Engineer: The target is an ArnR1-like winged helix-turn-helix domain-containing protein from Chlamydiota, possibly just one domain of it. The site is mostly helical, with an adjoining loop and strand.

Target sequence: MSHKAHTADERFIICAYQALEALNDKEAPLNFYQVGEKAGITHKGVKAICKLLIQANFIKKISDEEIYLTQNGEQLALRLLDE

Starting antibody Fv, numbered sequentially along each chain: VH: EVQLVESGGGLVKPGGSLRLSCAASGFTFSDYDMHWVRQTPEKRLEWVATIEPDGDDIYFPDSVKGRFTISRDNAKNSLYLQMNSLRAEDTAVYYCARDDGSDYSDNTNGMAVWGQGTTVTVSS VL: DIVMTQTPLSLSVTPGQPASISCKSSQRLNFRLSSLLLNWYLQKPGQSPQLLIYYLSSRASGVPDRFSGSGSGTDFTLKISRVEAEDVGVYYCMQLHEDLRTFGGGTKVEIK

The predicted pose of the binder on its target:
């Protein structure tokens, strides 16, 4: 069943991880609207996803539009990519 | 030693108000999400409120939304719950709790530190 | 809103025997990651609740390895491989879904 598409919330965390890999900086701030666009998520949808991920400590809010990926978030992204 | 100590509980009539406090010590209070959770006389646990470190991101269940306000004073290491328009079903032991997982030295998540609770009784 | 239903409501176990507690959510969750965001808490007699399991299956600090959590979708399980006297208390699951936290009704574990 590795053919299942990831859901929007899962895609967000994966895209955040991949953006950090492209920057070669695991602690870089990311614009969550830009991550959401790469993940195919509307601006309203991305705000709801970010609220969940922040409360779950997979990302942390830096400002109104910026986040960083936590160690827990990185581990989750790696797990999802291996599925 | 990490500690959370609640205070301000008591007996109050329906429609009344009460303000609970939680004093934090032994950790950098301003780094953590904080919660209020209550335990009813039937021993059910109910989440009541969450506040993030900056004080601006706040969450409530519908059962208390509009009646309860959560706030924090990071300079005083204190968490507050203002309860208005109290009802009999608000009778409970109120706990404050620290949510862990905010720091890279520990990958825990969840309400890992709890206070002893303070009792609120809403009765005629 | 969701309801988290725990079964059984109470459980009486001979020391050294296994125990299993079920937690089920009442409906499909909007975010699949909420299936991972399932914690277990233990409240021992006369104490405040304590975190036992977070992120579905991870043990909190100091929690012995006889405790294990598992599940997927809407069905979750806490297992205690060998119940000891110190394990007596009420066990609660809790799920983060959207911006809400919902506890299960609790399962009382006691020793025969």
């Amino acid at each position: 069943m590795s053919h299942k598409a990831h859901t929007a919330d899962e895609r967000f965390i994966i895209c955040a991880y991949q953006a950090l890999e492209a920057l070669n900086d695991k602690e870089a701030p990311l614009n969550f609207y830009q991550v959401g666009e790469k993940a195919g998520i509307t601006h309203k949808g991305v705000k709801a996803i970010c609220k969940l991920l922040i409360q779950a400590n997979f990302i942390k809010k830096i400002s109104d539009e910026e986040i960083y990926l936590t160690q827990n978030g990185e581990q989750l992204a790696l797990r999802l990519l291996d599925e | 030693e990490v500690q959370l100590v609640e205070s301000g509980g008591g007996l109050v009539k329906p429609g009344g108000s009460l303000r609970l406090s939680c004093a934090a010590s032994g950790f950098t209070f301003s780094d953590y999400d904080m919660h209020w959770v209550r335990q009813t006389p039937e021993k059910r646990l109910e989440w009541v409120a969450t506040i993030e470190p900056d004080g601006d991101d706040i969450y409530f269940p519908d059962s208390v939304k509009g009646r309860f306000t959560i706030s924090r004073d990071n300079a005083k290491n204190s968490l507050y719950l203002q309860m208005n328009s109290l009802r009999a079903e608000d009778t409970a032991v109120y706990y404050c709790a620290r949510d862990d997982g905010s720091d890279y030295s520990d990958n825990t998540n969840g309400m890992a530190v709890w206070g002893q609770g303070t009792t609120v009784t809403v009765s005629s | 809103d969701i309801v988290m239903t725990q079964t059984p409501l109470s459980l009486s176990v001979t020391p050294g025997q296994p125990a299993s507690i079920s937690c089920k959510s009442s409906q499909r969750l909007n975010f699949r990651l909420s299936s991972l965001l399932l914690n277990w808490y233990l409240q021992k007699p006369g104490q405040s609740p304590q975190l036992l399991i977070y992120y579905l299956s991870s043990r909190a600090s100091g929690v012995p390895d006889r405790f294990s959590g598992s599940g997927s979708g809407t069905d979750f399980t806490l297992k205690i491989s060998r119940v000891e006297a110190e394990d007596v208390g009420v066990y609660y699951c809790m799920q983060l879904h959207e911006d809400l936290r919902t506890f299960g009704g609790g399962t009382k574990v006691e020793i025969k």

Analyst: Every structure here, and every gain or loss of binding, is computed rather than measured.

Engineer: Relative to the start, our first template, would light-chain D99->Y be expected to raise or lower binding?

Analyst: Lower it, most likely. This CDR-H3-neighboring aspartate in CDR-L3 only grazes target Q55, and the mutant cannot be placed reliably, so contacts don't explain the loss.

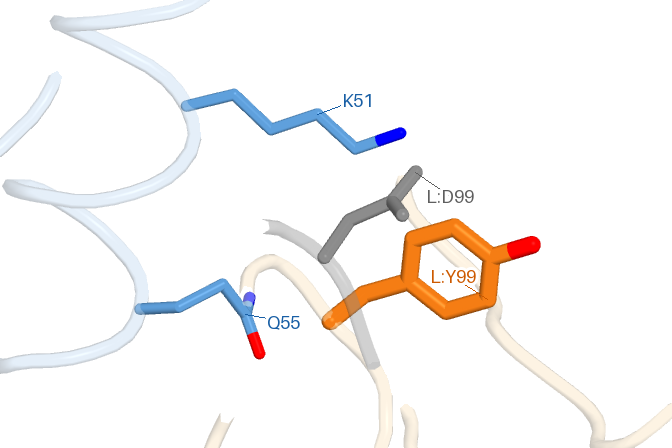
Light-chain D99->Y is shown with the old side chain gray, the new one orange, and target K51 and Q55 blue. Dashes in these pictures mark polar contacts in a single prediction; only those that persist from model to model count as bonds in the text.

Engineer: Does heavy-chain D100->L help or hurt?

Analyst: It is predicted to hurt badly. In CDR-H3, D100 makes a backbone hydrogen bond with target N57. Leucine may disturb the loop's shape, though the mutant's position is uncertain.

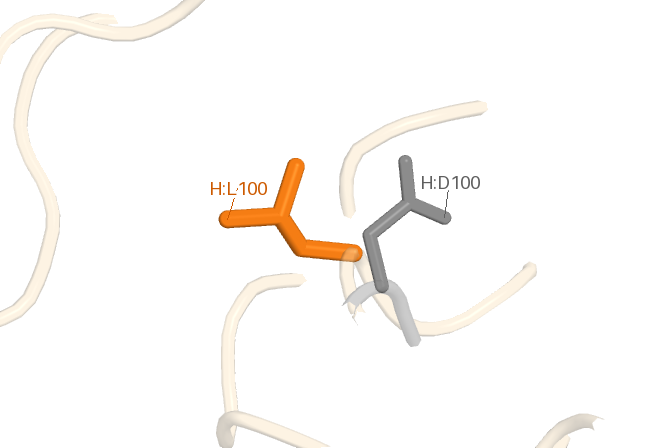
Heavy-chain D100->L is laid onto the template's pose.

Engineer: Is a mutant with heavy-chain Y104->S and D106->N plus light-chain R32->K expected to keep, gain or lose binding?

Analyst: Likely to gain, and it becomes the template. In CDR-H3, serine gives up tyrosine's packing against target Y68, T70 and Q71, while position 106 has no steady contact either way. In CDR-L1, lysine still meets target T7, D9 and E10, but loses the E10 salt bridge and lies near like-charged target K4. These contacts don't account for the gain.

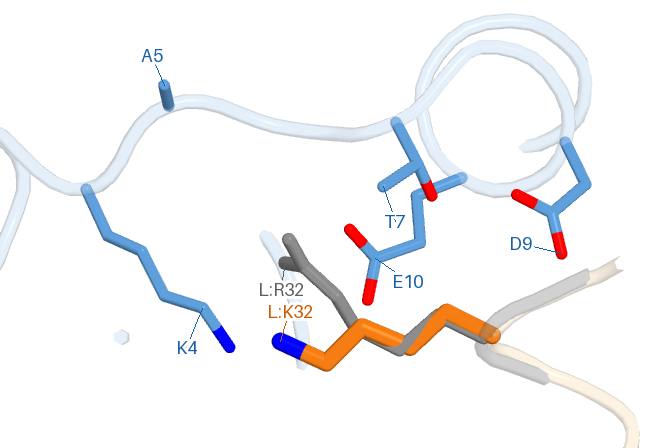
Light-chain R32->K is shown with target K4, T7, D9 and E10.

Engineer: Would heavy-chain S104->L and N107->H with light-chain S34->R make the binder better?

Analyst: Probably not; it looks far worse. Histidine preserves CDR-H3's hydrogen bond to target Q71, and the other two positions stay peripheral. The cost may lie elsewhere, including heavy-chain D57's lost salt bridge to target K61.

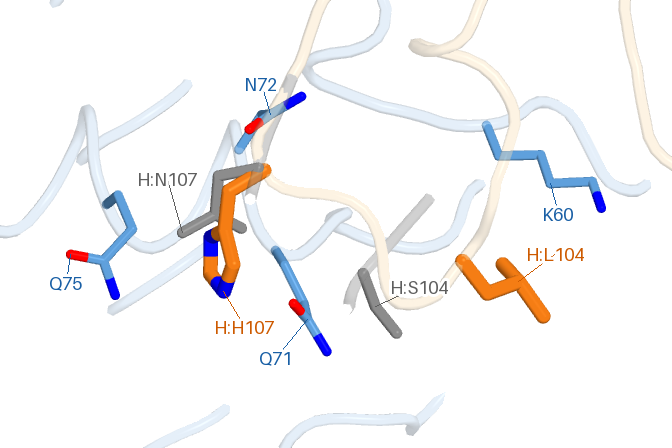
Heavy-chain N107->H and S104->L are shown with target K60, Q71 and N72.

Engineer: Would heavy-chain N107->Y with light-chain L33->Y and Y55->V be preferred over the template?

Analyst: No, the template is predicted to bind far better. There, light-chain L33 rests against target D9, E10 and L76, while Y55 in CDR-L2 hydrogen-bonds to target A56 and N72. Tyrosine might crowd the first spot, and valine lacks a hydroxyl for the second, but the mutant has no dependable placement.

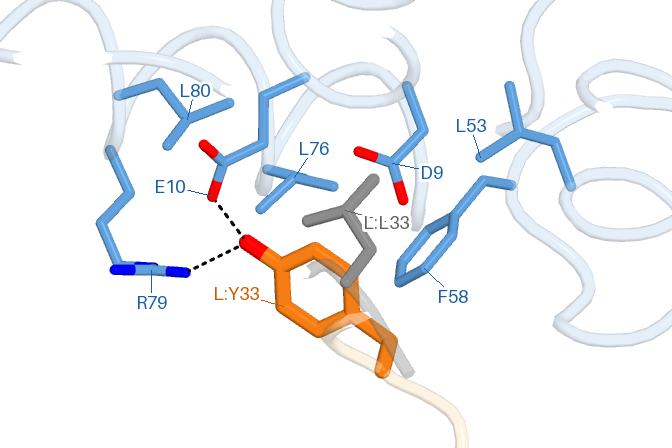
Light-chain L33->Y is shown with target D9, E10, F58 and L76.

Engineer: Tell me if light-chain E98->D compromises binding.

Analyst: It doesn't; predicted binding strengthens, making this the template. The shorter CDR-L3 residue loses a backbone hydrogen bond to target Q55 and just brushes L52. However, light-chain K32 gains a salt bridge to target E10, and heavy-chain N109 switches its hydrogen bond from target A56 to N57. The benefit may be indirect.

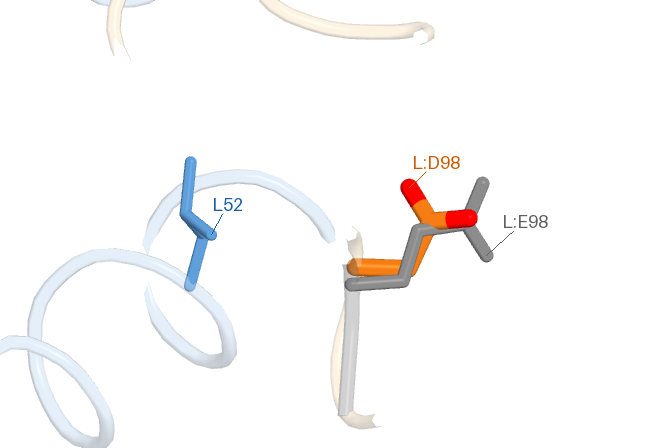
Light-chain E98->D is shown with target L52.

Engineer: Would heavy-chain S104->H with light-chain F31->M and K32->R be expected to raise or lower binding?

Analyst: Lower it sharply, most likely. In CDR-L1, methionine meets target D9, A48, I49 and L52, as phenylalanine does, and arginine keeps the salt bridge. Heavy-chain position 104 stays marginal. Hydrogen bonds to target N57 and Q55's backbone disappear elsewhere, but no single replacement can be blamed.

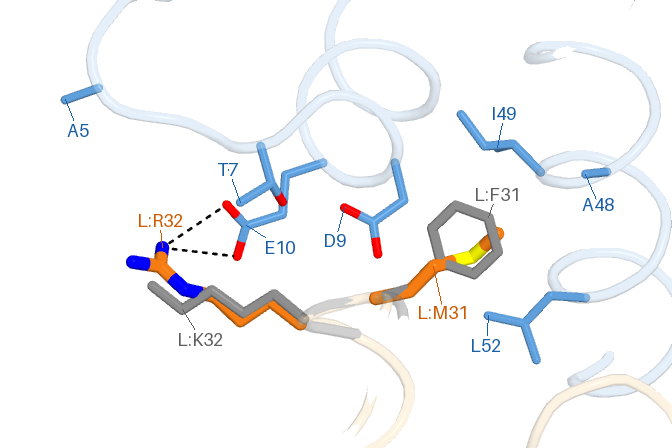
Light-chain K32->R and F31->M are shown with target D9, E10, A48, I49 and L52.

Engineer: Does heavy-chain N107->Y with light-chain L36->W and R101->A help or hurt?

Analyst: It hurts greatly in the prediction, leaving no trustworthy pose. The first two original residues only skim the target, whereas R101 in CDR-L3 hydrogen-bonds to target Q55's side chain and backbone. Alanine's methyl group cannot do that, though the added rings may also matter.

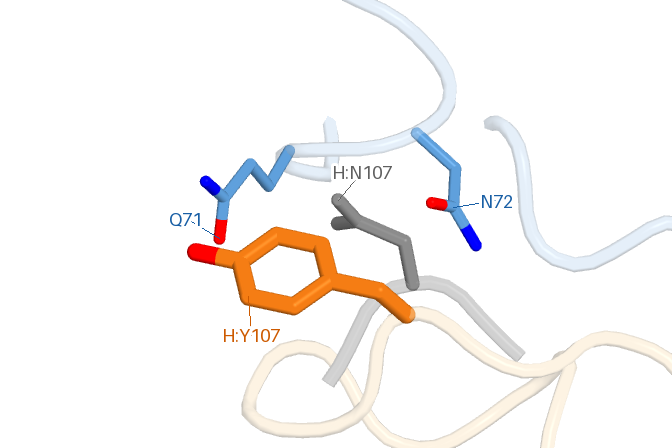
Heavy-chain N107->Y is laid onto the template's pose beside target Q71 and N72.

Engineer: Is light-chain R101->Y alone expected to keep, gain or lose binding?

Analyst: Likely to lose a great deal. Tyrosine makes no steady contact, so the bonds to target Q55 vanish, as does heavy-chain Y59's packing there. Arginine's reach and hydrogen-bond donors seem to suit this glutamine.

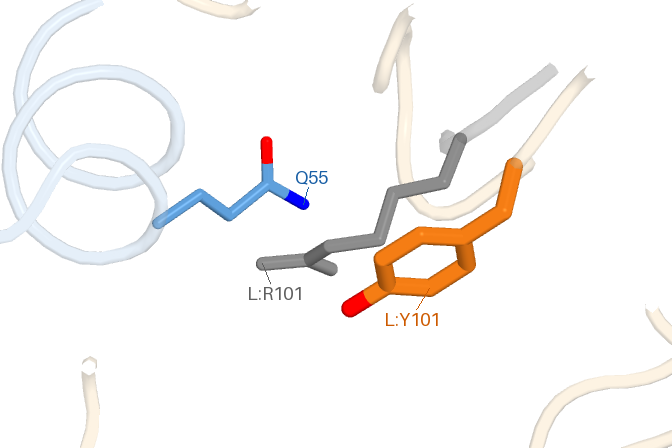
Light-chain R101->Y is shown with target Q55.

Engineer: Would heavy-chain Y59->Q and S102->L with light-chain L37->I make the binder better?

Analyst: Probably not; it looks much worse. In the template, the tyrosine lies against target Q55, the serine hydrogen-bonds to target K60, and the leucine covers target L52, A56 and F58. Losing a ring, losing a hydroxyl or altering the branching could each matter; the mutant's pose is unresolved.

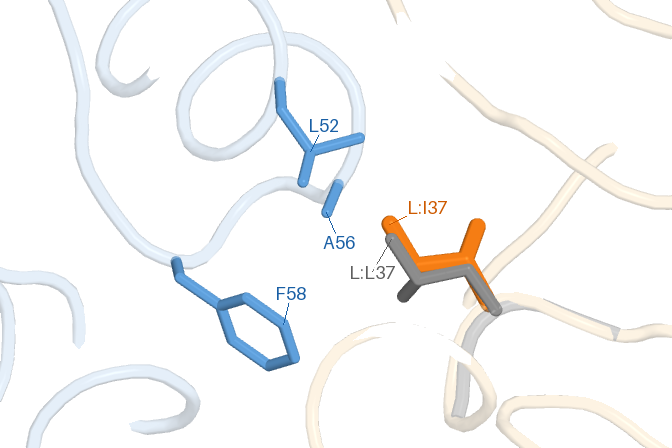
Light-chain L37->I is laid onto the template's pose beside target L52, A56 and F58.

Engineer: Would heavy-chain E52->Q with light-chain S34->M and L96->Y be preferred over the template?

Analyst: No, the template is expected to bind better. The heavy-chain position contributes little contact, and methionine adds packing against target L52. But L96 in CDR-L3 nestles against target L52, Q55 and A56, whereas tyrosine only grazes Q55, perhaps being too bulky.

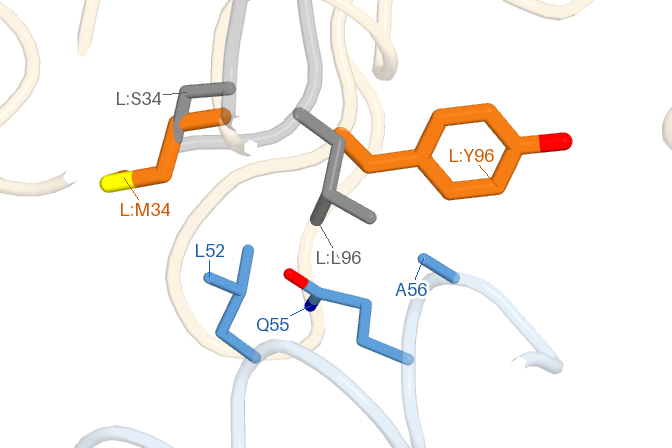
Light-chain L96->Y and S34->M are shown with target L52, Q55 and A56.

Engineer: Tell me if heavy-chain Y59->P and S104->T with light-chain F31->P compromise binding.

Analyst: Yes, predicted binding suffers severely. The CDR-H2 proline loses target Q55, and the CDR-L1 proline loses target A48 and I49. Threonine stays marginal, like serine. Prolines offer less surface than aromatic rings and may distort the backbone.

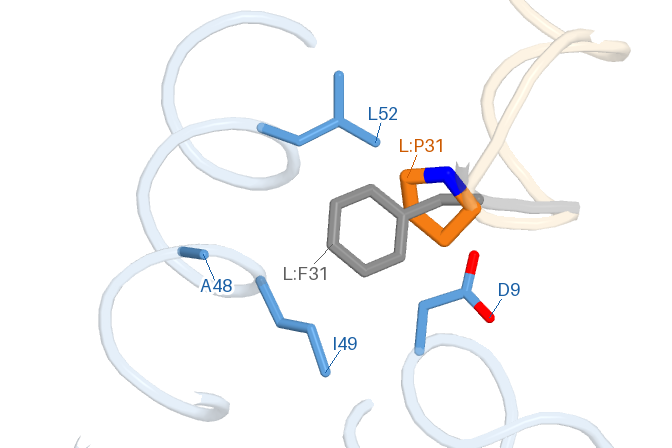
Light-chain F31->P is shown with target D9, A48, I49 and L52.

Engineer: Would heavy-chain S104->Y with light-chain L36->W and D99->L be expected to raise or lower binding?

Analyst: Lower it greatly, most likely. All three original residues make only glancing contacts, the aspartate with target K51 and Q55. Added bulk or lost charge may matter, but without a reliable pose the cause stays open.

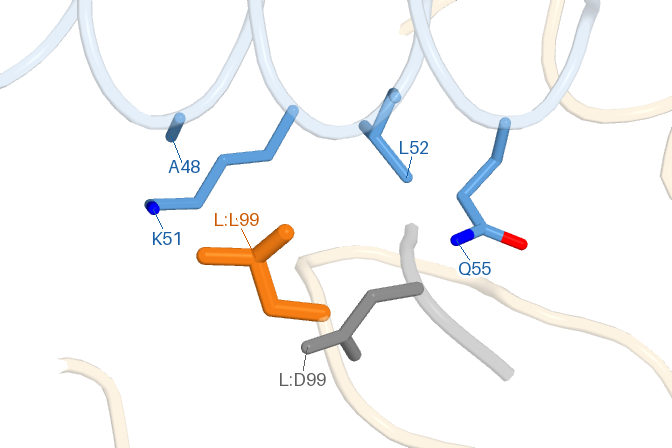
Light-chain D99->L is shown with target A48, K51, L52 and Q55.

Engineer: Does light-chain F31->Y help or hurt?

Analyst: It is predicted to hurt badly. The ring still meets target D9, I49 and L52 but loses A48, while heavy-chain D57 and D99 lose their bonds to target K61 and N57. Accommodating a hydroxyl at this largely nonpolar patch may shift the whole interface.

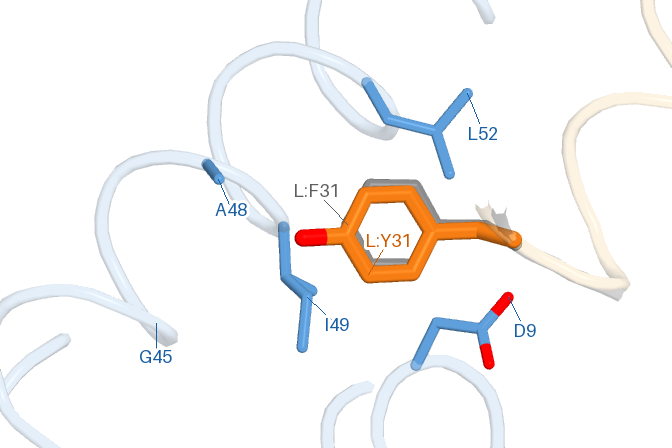
Light-chain F31->Y is shown with target D9, G45, A48, I49 and L52.

Engineer: Is heavy-chain D99->A with light-chain F31->E and L37->H expected to keep, gain or lose binding?

Analyst: Likely to lose heavily, with no credible placement. Alanine removes the carboxylate that bonds to target N57. The CDR-L1 replacements put charged or polar groups where nonpolar ones flank target L52, probably a poor match.

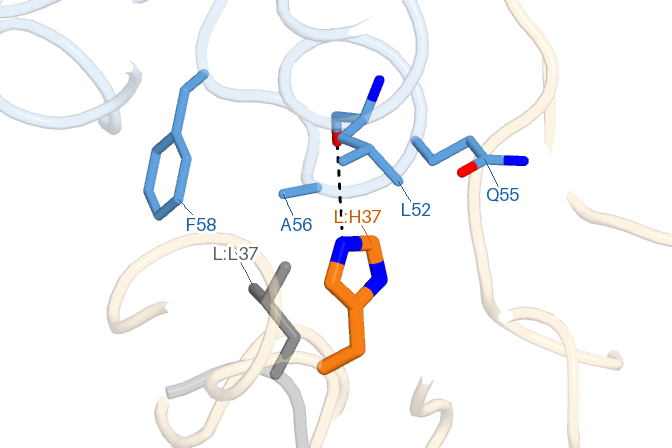
Light-chain L37->H is shown with target L52, Q55, A56 and F58.

Engineer: Which design is best overall?

Analyst: The one carrying heavy-chain Y104->S and D106->N with light-chain R32->K and E98->D. It is predicted to bind far better than the start, with moderate confidence in its interface.

Final sequence: VH: EVQLVESGGGLVKPGGSLRLSCAASGFTFSDYDMHWVRQTPEKRLEWVATIEPDGDDIYFPDSVKGRFTISRDNAKNSLYLQMNSLRAEDTAVYYCARDDGSDSSNNTNGMAVWGQGTTVTVSS VL: DIVMTQTPLSLSVTPGQPASISCKSSQRLNFKLSSLLLNWYLQKPGQSPQLLIYYLSSRASGVPDRFSGSGSGTDFTLKISRVEAEDVGVYYCMQLHDDLRTFGGGTKVEIK

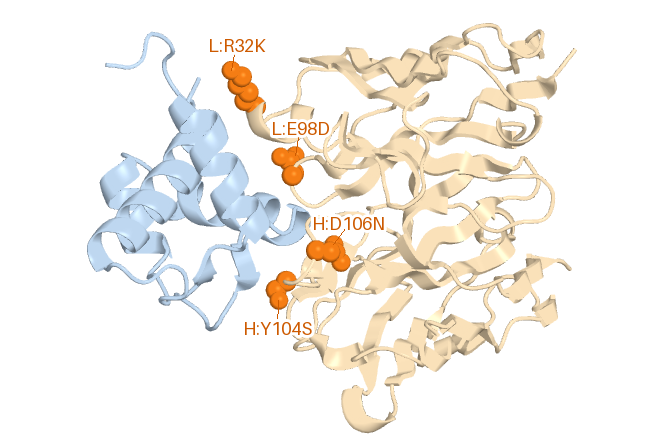
The final complex shows the target pale blue and the binder pale orange, with side chains that differ from the start as orange spheres.

Engineer: What does this target want from a binder?

Analyst: The predictions favor nonpolar packing around target L52, A56 and F58, supplied by light-chain F31, L37 and L96, and a long hydrogen-bond donor, light-chain R101, at target Q55. Single replacements support keeping light-chain F31, R101 and D99 and heavy-chain D100, and favor the shorter acid at light-chain 98.

Around that core, the modelled interface uses light-chain K32 and L33 at target D9 and E10, and light-chain Y55 at target A56 and N72. Heavy-chain D99 and N109 hydrogen-bond to target N57, while acidic heavy-chain D33 and D57 pair with target K60 and K61. Their individual contributions are less certain.

The predictions disfavor adding polarity to the nonpolar core, even one hydroxyl, and removing the hydrogen bonds that light-chain R101 supplies. Bulky additions at the rim also fare poorly, though mostly in combinations that leave the cause uncertain.